Biochemist: What surface does the binder cover? It is a nanobody against a DinB-like domain-containing protein from Bacillales.

Target: MNRIEELVNEFAACNDWVKELTEVPEEELFQPIRKGKWSIAEIISHMTYCDRYVLEETIPQMKQDANLTTVDFEVINSKASAYAMIGVKAVQLVAEKLQIRNELVTVLREKTEQDFFATFILNGEEKDPYSGYPHTLFNYIAAFAWHDNHHKQQIDRFLLEKSK

Starting nanobody: QVQLQESGGGLVQPGGSLTLSCAASGYTFSDYLMGWFRQAPGKENEGVAAITPSYNAATYADSVKGRFTISRDNAKDTVYLRMNSLKPEDTAIYYCASFNPKDRTRSIFDYWGQGTQVTVSS

Modelled complex:
């Protein structure tokens, strides 16, 4: 399995654990995972809103030598949190997350190797300031998959503590 | 003492419009996420719309997207819900609520108004 295929499979696998969150009691879903942090519901909404933004706004700009800009992610985060806070049902939150990730994965599987490794400028930077790697679709999705796993670990820790 | 007071409800025909207002007092309004909720007879309370304290970003339940608009006026400590293309299923008591996102001890709205009735009937 080549590097792109491995990455896209890892990215798609996010949906496997997100599905299970419909089994979380409503009360736990909307409780902050710690004081001052998001709830599980807000995290699901954040992931949906980020996936949607990437699919609709970011990926379409990714071309060799393109100059991309993104919105301040605090705008996206605030809207995503507010959506969860009005009490969208767990089934709907999860369904929306699964749907947008499936759409994004479908688009990624249609991309060529050249599409994945085309380099571009993002928000005025040729390289990611944290990793030092060039901005490419491959590196963008790799960072996104890493971030999904971080959310999974936060949620798993919270749910384990609640089961005790 | 924190108070939220809704107004602007009433009887309207299908396809009609109403604008609800919620006047807030007793706290720093501009720091709070404001939301509208509704409860129809025999139904659970459901979220309708919310607007953030920063960026004025609005979000909506799917059932009202494209028909309802939430807005806020921080100078008047007031949040609004403009409801267009009203349907019989929009009939409910509408509640204004507020939440301080800086104090996340619970992810629930802290303060609630008494509600205003909206009835959509021919």
């Amino acid at each position: 399995m080549n590097r792109i295929e491995e990455l896209v499979n890892e990215f798609a696998a996010c949906n496997d654990w997100v599905k299970e969150l419909t089994e979380v009691p409503e009360e736990e879903l909307f409780q902050p995972i710690r004081k001052g942090k998001w709830s599980i519901a807000e995290i699901i909404s954040h992931m949906t809103y980020c996936d949607r933004y990437v699919l609709e706004e970011t990926i379409p700009q990714m071309k060799q030598d393109a100059n991309l800009t993104t919105v301040d992610f605090e705008v996206i985060n605030s809207k995503a949190s507010a959506y969860a806070m009005i009490g969208v049902k767990a089934v709907q939150l999860v369904a929306e997350k699964l749907q947008i990730r499936n759409e994004l994965v479908t688009v990624l599987r249609e991309k060529t190797e050249q599409d994945f490794f085309a380099t571009f400028i993002l928000n005025g930077e040729e390289k990611d300031p944290y990793s030092g790697y060039p901005h490419t679709l491959f590196n963008y999705i790799a960072a996104f998959a890493w971030h999904d796993n971080h959310h999974k670990q936060q949620i798993d820790r919270f749910l384990l503590e609640k089961s005790k | 003492q924190v108070q939220l007071q809704e107004s602007g409800g009433g009887l309207v025909q299908p396809g009609g419009s109403l604008t609800l207002s919620c006047a807030a007092s007793g706290y720093t309004f501009s720091d709070y996420l404001m939301g509208w909720f509704r409860q129809a007879p025999g139904k659970e309370n459901e979220g309708v719309a919310a607007i953030t304290p920063s960026y004025n970003a609005a979000t909506y339940a799917d059932s009202v997207k494209g028909r309802f608009t939430i807005s806020r006026d921080n100078a008047k400590d007031t949040v609004y819900l403009r409801m267009n293309s009203l349907k019989p299923e929009d009939t409910a008591i509408y509640y204004c609520a507020s939440f301080n996102p800086k104090d996340r001890t619970r992810s629930i709205f802290d303060y609630w108004g008494q509600g205003t009735q909206v009835t959509v009937s021919s």

Structural biologist: Mainly the target's helical stretch from Glu74 to Ile86, and the region from Phe30 to Glu42, much of it loop. CDR2 lies along the helix, while CDR3 reaches both. Numbering is sequential along each chain, without an antibody scheme. Every structure and outcome here is computed, with no experimental check.

Biochemist: Is the variant with serine in place of Thr52 and phenylalanine in place of Ser107 expected to bind worse?

Structural biologist: Yes, worse. Thr52 originally rests on the target's Ser78, and Ser107 touches its Pro32 and hydrogen-bonds to its Glu42. The variant has no reliable docking arrangement, so its contacts offer no explanation. The starting design remains the incumbent, the best so far, on which each variant is built.

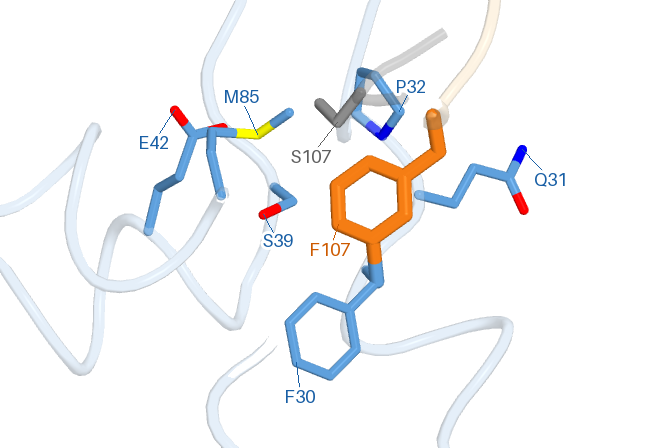
Phenylalanine in place of Ser107 near the target's Pro32 and Glu42, with the old side chain gray, the new one orange and target residues blue. Each close-up shows one of several predicted models, with close polar atoms joined by dashes; the text counts only contacts that most of the models share.

Biochemist: Is serine in place of Thr59, with isoleucine in place of Phe99, likely to gain or lose affinity?

Structural biologist: Likely to gain a great deal, and both substitutions carry forward. Ser59 keeps threonine's packing on the target's Ala82 and Tyr83 and adds a hydrogen bond to its Lys79 backbone. Ile99 only grazes the target's Met85, where phenylalanine packed. The binder's Ala50 and Ala57 now meet the helix, so smaller side chains may allow closer seating.

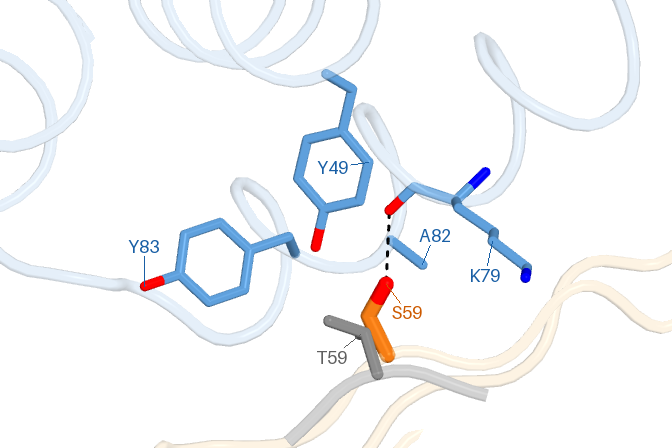
Serine in place of Thr59, with the target's Lys79, Ala82 and Tyr83.

Biochemist: Does isoleucine in place of Thr52, with valine in place of Pro101, strengthen predicted binding?

Structural biologist: No, it weakens. Ile52 still rests on the target's Ser78, and Val101, like proline, hardly reaches its Gly36. The binder's Arg104 loses contact with the target's Met85, but the cause of the decline is unclear.

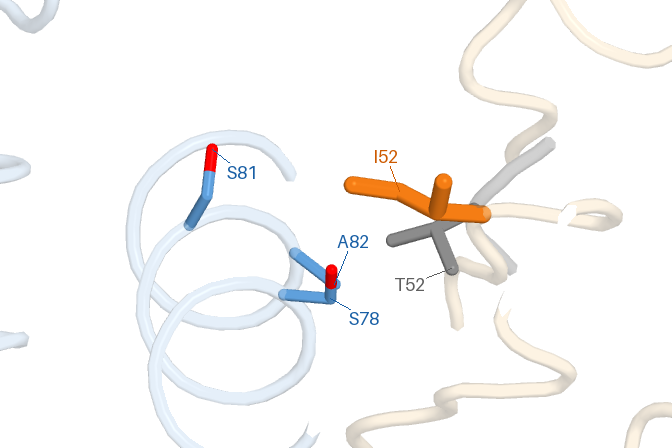
Isoleucine in place of Thr52, with the target's Ser78 and Ala82.

Biochemist: Should we expect worse binding from valine in place of Ala57 and aspartate in place of Ser107?

Structural biologist: Yes, far worse. Val57 keeps alanine's contact with the target's Lys79 but loses Ser78. Asp107 still touches the target's Phe30 and gains Pro32 and a hydrogen bond to Ser39, but brings negative charge near its Glu42. Repulsion there, or crowding at 57, could outweigh those gains.

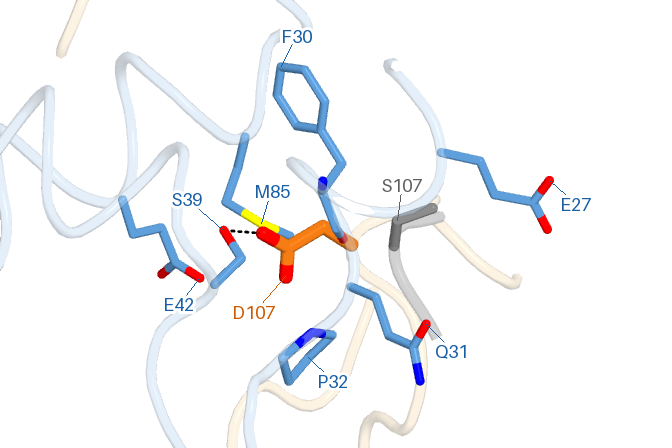
Aspartate in place of Ser107, with the target's Phe30, Ser39 and Glu42.

Biochemist: How do you assess affinity with threonine in place of Ser59 and glutamate in place of Asp103?

Structural biologist: It probably falls. The longer Glu103 forms a salt bridge with the target's Lys35, which aspartate scarcely reaches. But Thr59 loses the bond to the target's Lys79 backbone, and the binder's Ala50 and Ala57 lose helix contacts. Threonine's extra methyl may hold CDR2 away.

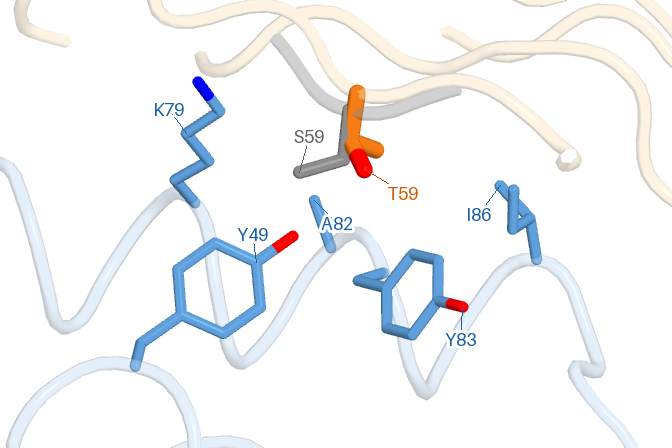
Threonine in place of Ser59, with the target's Lys79, Ala82 and Tyr83.

Biochemist: Does valine in place of Ser54, with tryptophan in place of Ser59, tighten the modelled binding?

Structural biologist: No, it becomes far weaker, with no dependable placement on the target. Ser54 only brushes the target's Ser78, whereas Ser59 fits closely against the helix. I suspect the large indole ring has no room, though the two substitutions are not separated.

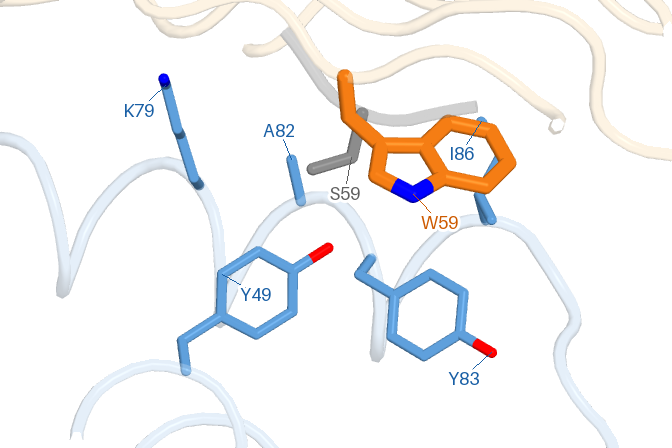
Tryptophan in place of Ser59, with the target's Tyr49, Lys79 and Tyr83.

Biochemist: Is the variant with leucine in place of Ala50 and glycine in place of Arg106 predicted to bind worse?

Structural biologist: Yes, much worse. Leu50 extends alanine's contact with the target's Ala82 to Met85 and Ile86, while the binder's Phe37 loses Ile86. Position 106 hardly meets the target's Pro32 either way. Leucine may disturb the fit, or glycine may loosen CDR3; extra contacts need not help.

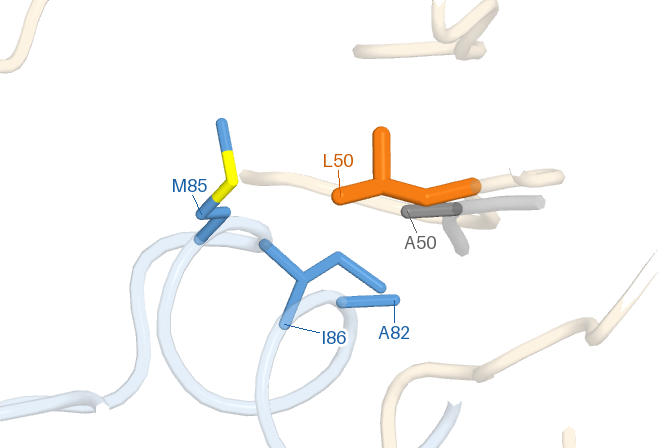
Leucine in place of Ala50, with the target's Ala82, Met85 and Ile86.

Biochemist: Would threonine in place of Ser59, with alanine in place of Ser107, gain or lose affinity?

Structural biologist: Likely lose. Ala107 touches the target's Phe30 as serine does. Thr59 again lacks the backbone hydrogen bond, and the binder's Ala50 and Ala57 come off the helix, which points toward position 59.

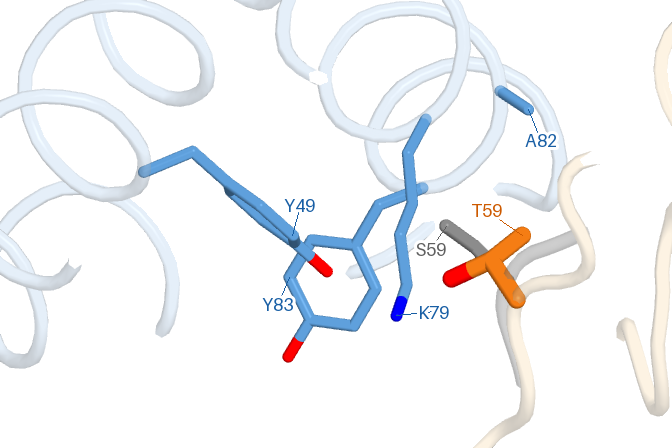
Threonine in place of Ser59, with the target's Tyr49, Lys79 and Ala82.

Biochemist: Does threonine in place of Ser59 strengthen predicted binding when paired with arginine in place of Ile108?

Structural biologist: No, binding weakens. Neither residue at 108 makes lasting contact with the target. The bond to its Lys79 disappears again, along with packing by the binder's Ala50 and Ala57. The same losses alongside different partners suggest that serine suits 59 better.

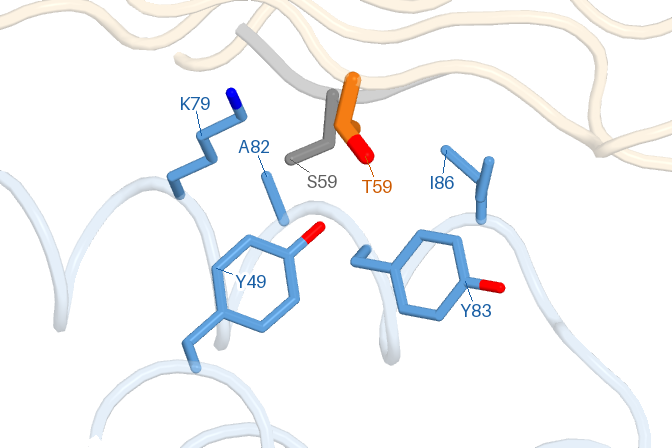
Threonine in place of Ser59, with the target's Lys79, Tyr83 and Ile86.

Biochemist: Is binding expected to suffer with glutamine in place of Ala58 and valine in place of Arg104?

Structural biologist: Yes, severely, and no trustworthy complex emerges. Ala58 only skims the target's Lys79. Arg104, however, packs against the target's Pro32 and Met85, hydrogen-bonds to its Gly36 and Lys37 backbone, and forms a salt bridge with Glu42. Valine has neither the reach nor the charge, making it the likelier cause.

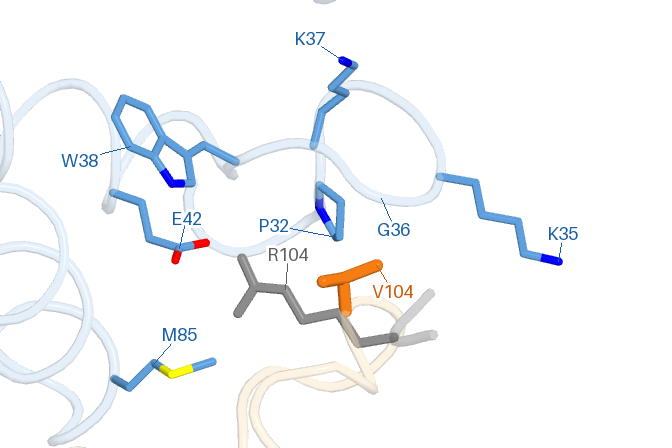
Valine in place of Arg104, with the target's Gly36, Lys37 and Glu42.

Biochemist: What is the likely effect on affinity of glutamate in place of Asp103 and threonine in place of Ile108?

Structural biologist: A likely gain, and this becomes the incumbent. Glu103 reaches the target's Lys35 for a salt bridge, this time with Ser59 intact, and the binder's Arg104 adds a hydrogen bond to the target's Phe30 backbone. Thr108, like isoleucine, has no persistent target contact, though it could help indirectly.

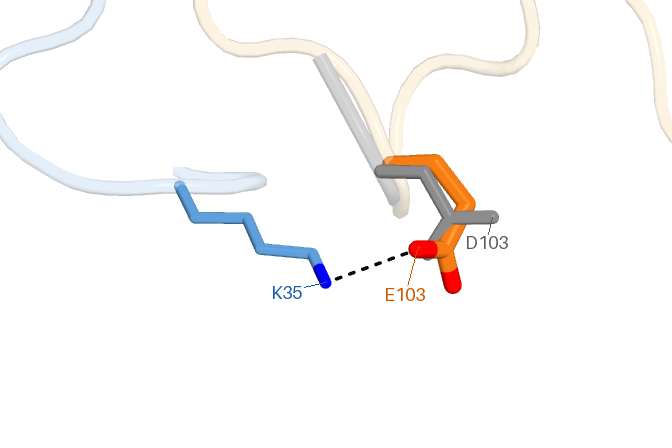
Glutamate in place of Asp103, with the target's Lys35.

Biochemist: Does aspartate in place of Glu103, with alanine in place of Ser107, strengthen binding in the prediction?

Structural biologist: No, it stays about the same, so the incumbent stands. The salt bridge to the target's Lys35 goes, Ala107 keeps contact with its Phe30, and the binder's Thr105 gains a backbone hydrogen bond to its Gln31. Either the bridge matters little or something compensates.

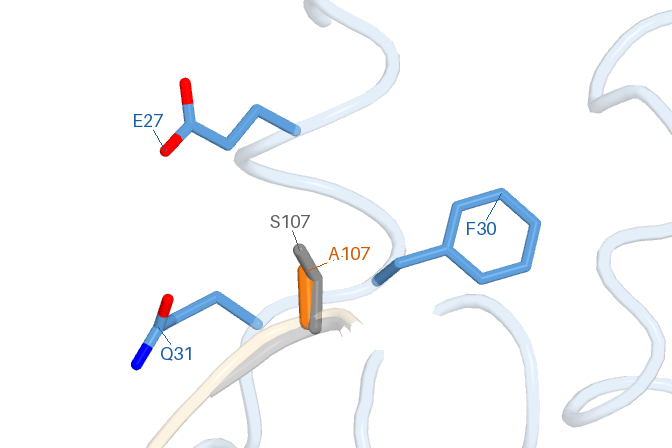
Alanine in place of Ser107, with the target's Phe30 and Gln31.

Biochemist: Is the variant with tryptophan in place of Ser59 and methionine in place of Arg104 expected to bind worse?

Structural biologist: Yes, far worse, without a credible bound arrangement. Methionine is long but cannot pair with the target's Glu42 as arginine does, and tryptophan replaces the small hydroxyl side chain bonded to its Lys79 backbone. Either could be enough.

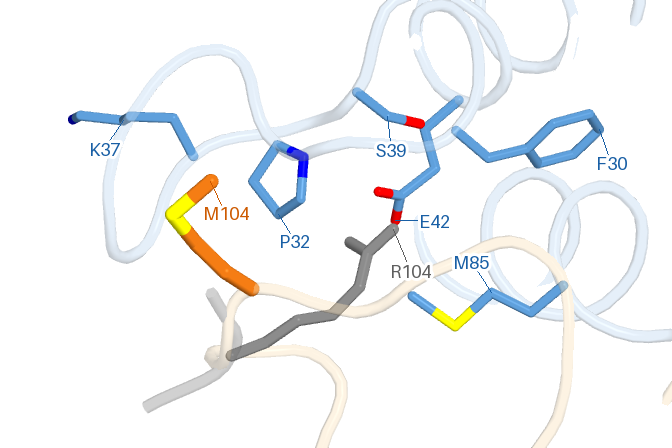
Methionine in place of Arg104, with the target's Phe30, Pro32 and Glu42.

Biochemist: Is tyrosine in place of both Pro101 and Phe109 likely to gain or lose affinity?

Structural biologist: Likely to gain, and both carry forward. Tyr101 hydrogen-bonds to the target's Ser81, whereas proline only grazes its Gly36. Tyr109 keeps phenylalanine's packing on the target's Met85 and adds a hydrogen bond to that residue's backbone. The binder's Ser59 also bonds to the target's Tyr49. Rings tipped with hydroxyls seem to suit this partly polar surface, though the credit cannot be divided.

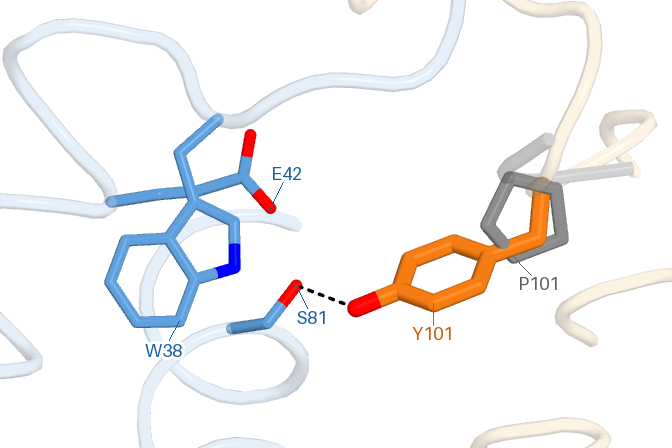
Tyrosine in place of Pro101, with the target's Trp38, Glu42 and Ser81.

Biochemist: Does alanine in place of Ser54, with valine in place of Ser107, improve predicted binding?

Structural biologist: No, it weakens. Position 54 stays marginal to the target's Ser78. Val107 touches the target's Phe30 but cannot make the hydrogen bond that the incumbent's serine now has to its backbone. The binder's Arg104 also stops packing on the target's Gly36, so branching may disturb CDR3.

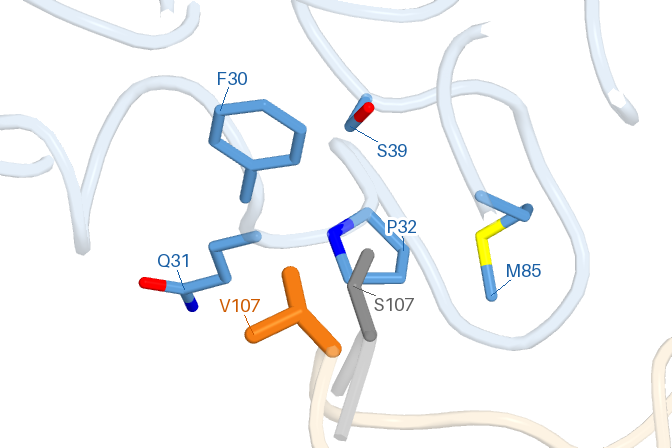
Valine in place of Ser107, with the target's Phe30, Pro32 and Ser39.

Biochemist: Should isoleucine in place of Ala57, with aspartate in place of Tyr101, give worse predicted binding?

Structural biologist: Yes, far worse. Ile57 retains contact with the target's Ser78 and Lys79, but Asp101 loses the bond to its Ser81. The binder's Tyr55 leaves the target's Val75, and Ser59 loses its Tyr49 partner. Bulk at 57 and the missing tyrosine are both plausible causes.

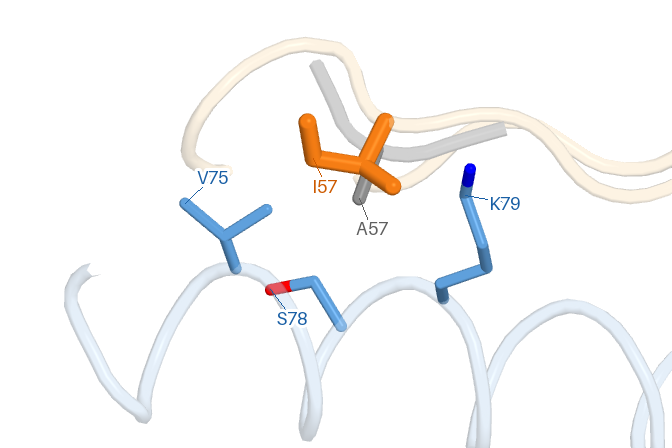
Isoleucine in place of Ala57, with the target's Val75, Ser78 and Lys79.

Biochemist: How would you assess affinity with tyrosine in place of Ser54 and isoleucine in place of Ser107?

Structural biologist: A likely loss. Even tyrosine at 54 scarcely engages the target's Ser78. Ile107 repeats valine's pattern: it touches the target's Phe30 without the backbone hydrogen bond, and the binder's Arg104 loses its packing on the target's Gly36.

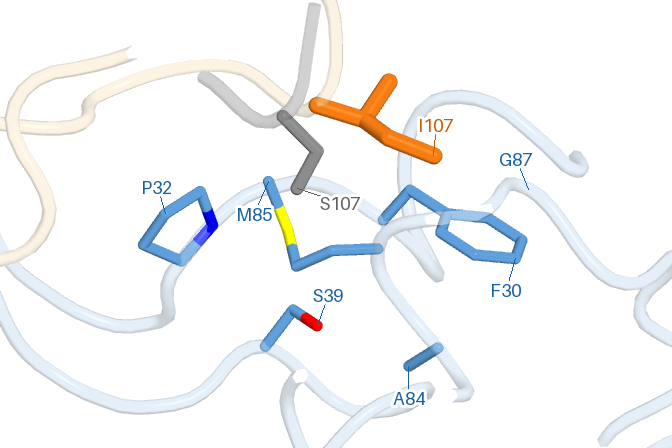
Isoleucine in place of Ser107, with the target's Phe30, Pro32 and Met85.

Biochemist: Which design comes out best overall?

Structural biologist: The one carrying Ser59, Ile99, Tyr101, Glu103, Thr108 and Tyr109. It is predicted to bind far better than the start, with a confidently modelled interface.

Final nanobody: QVQLQESGGGLVQPGGSLTLSCAASGYTFSDYLMGWFRQAPGKENEGVAAITPSYNAASYADSVKGRFTISRDNAKDTVYLRMNSLKPEDTAIYYCASINYKERTRSTYDYWGQGTQVTVSS

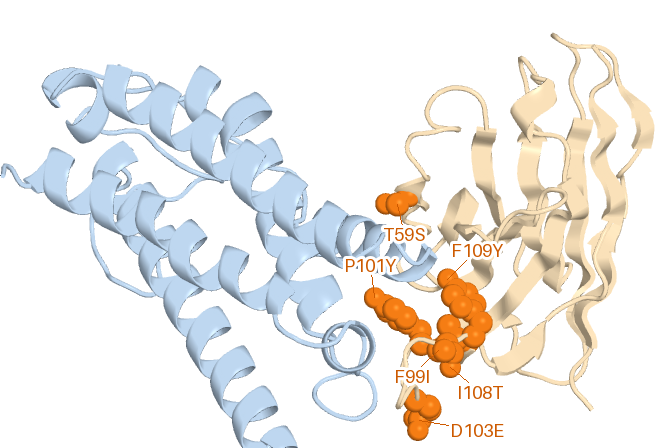
The final complex, target pale blue and binder pale orange, with side chains that differ from the start as orange spheres.

Biochemist: So what does this target want from a binder?

Structural biologist: The predictions favor small CDR2 side chains against the target's helix from Ser78 to Tyr83: alanine at 50 and 57, and serine at 59, with Thr52 retained. In CDR3, they favor Arg104 against the target's Glu42 and neighboring loop backbone, a small residue at 107 beside its Phe30, and tyrosines at 101 and 109 bonding to its Ser81 and Met85, where Ile99 also packs. Glu103 pairs with the target's Lys35 but may be dispensable.

They argue against bulk or branching at 50, 57, 59 and 107, acidic residues near the target's Glu42, and giving up Arg104. Since the substitutions come in pairs, these preferences are inferences, best supported where a pattern recurs, as at 59.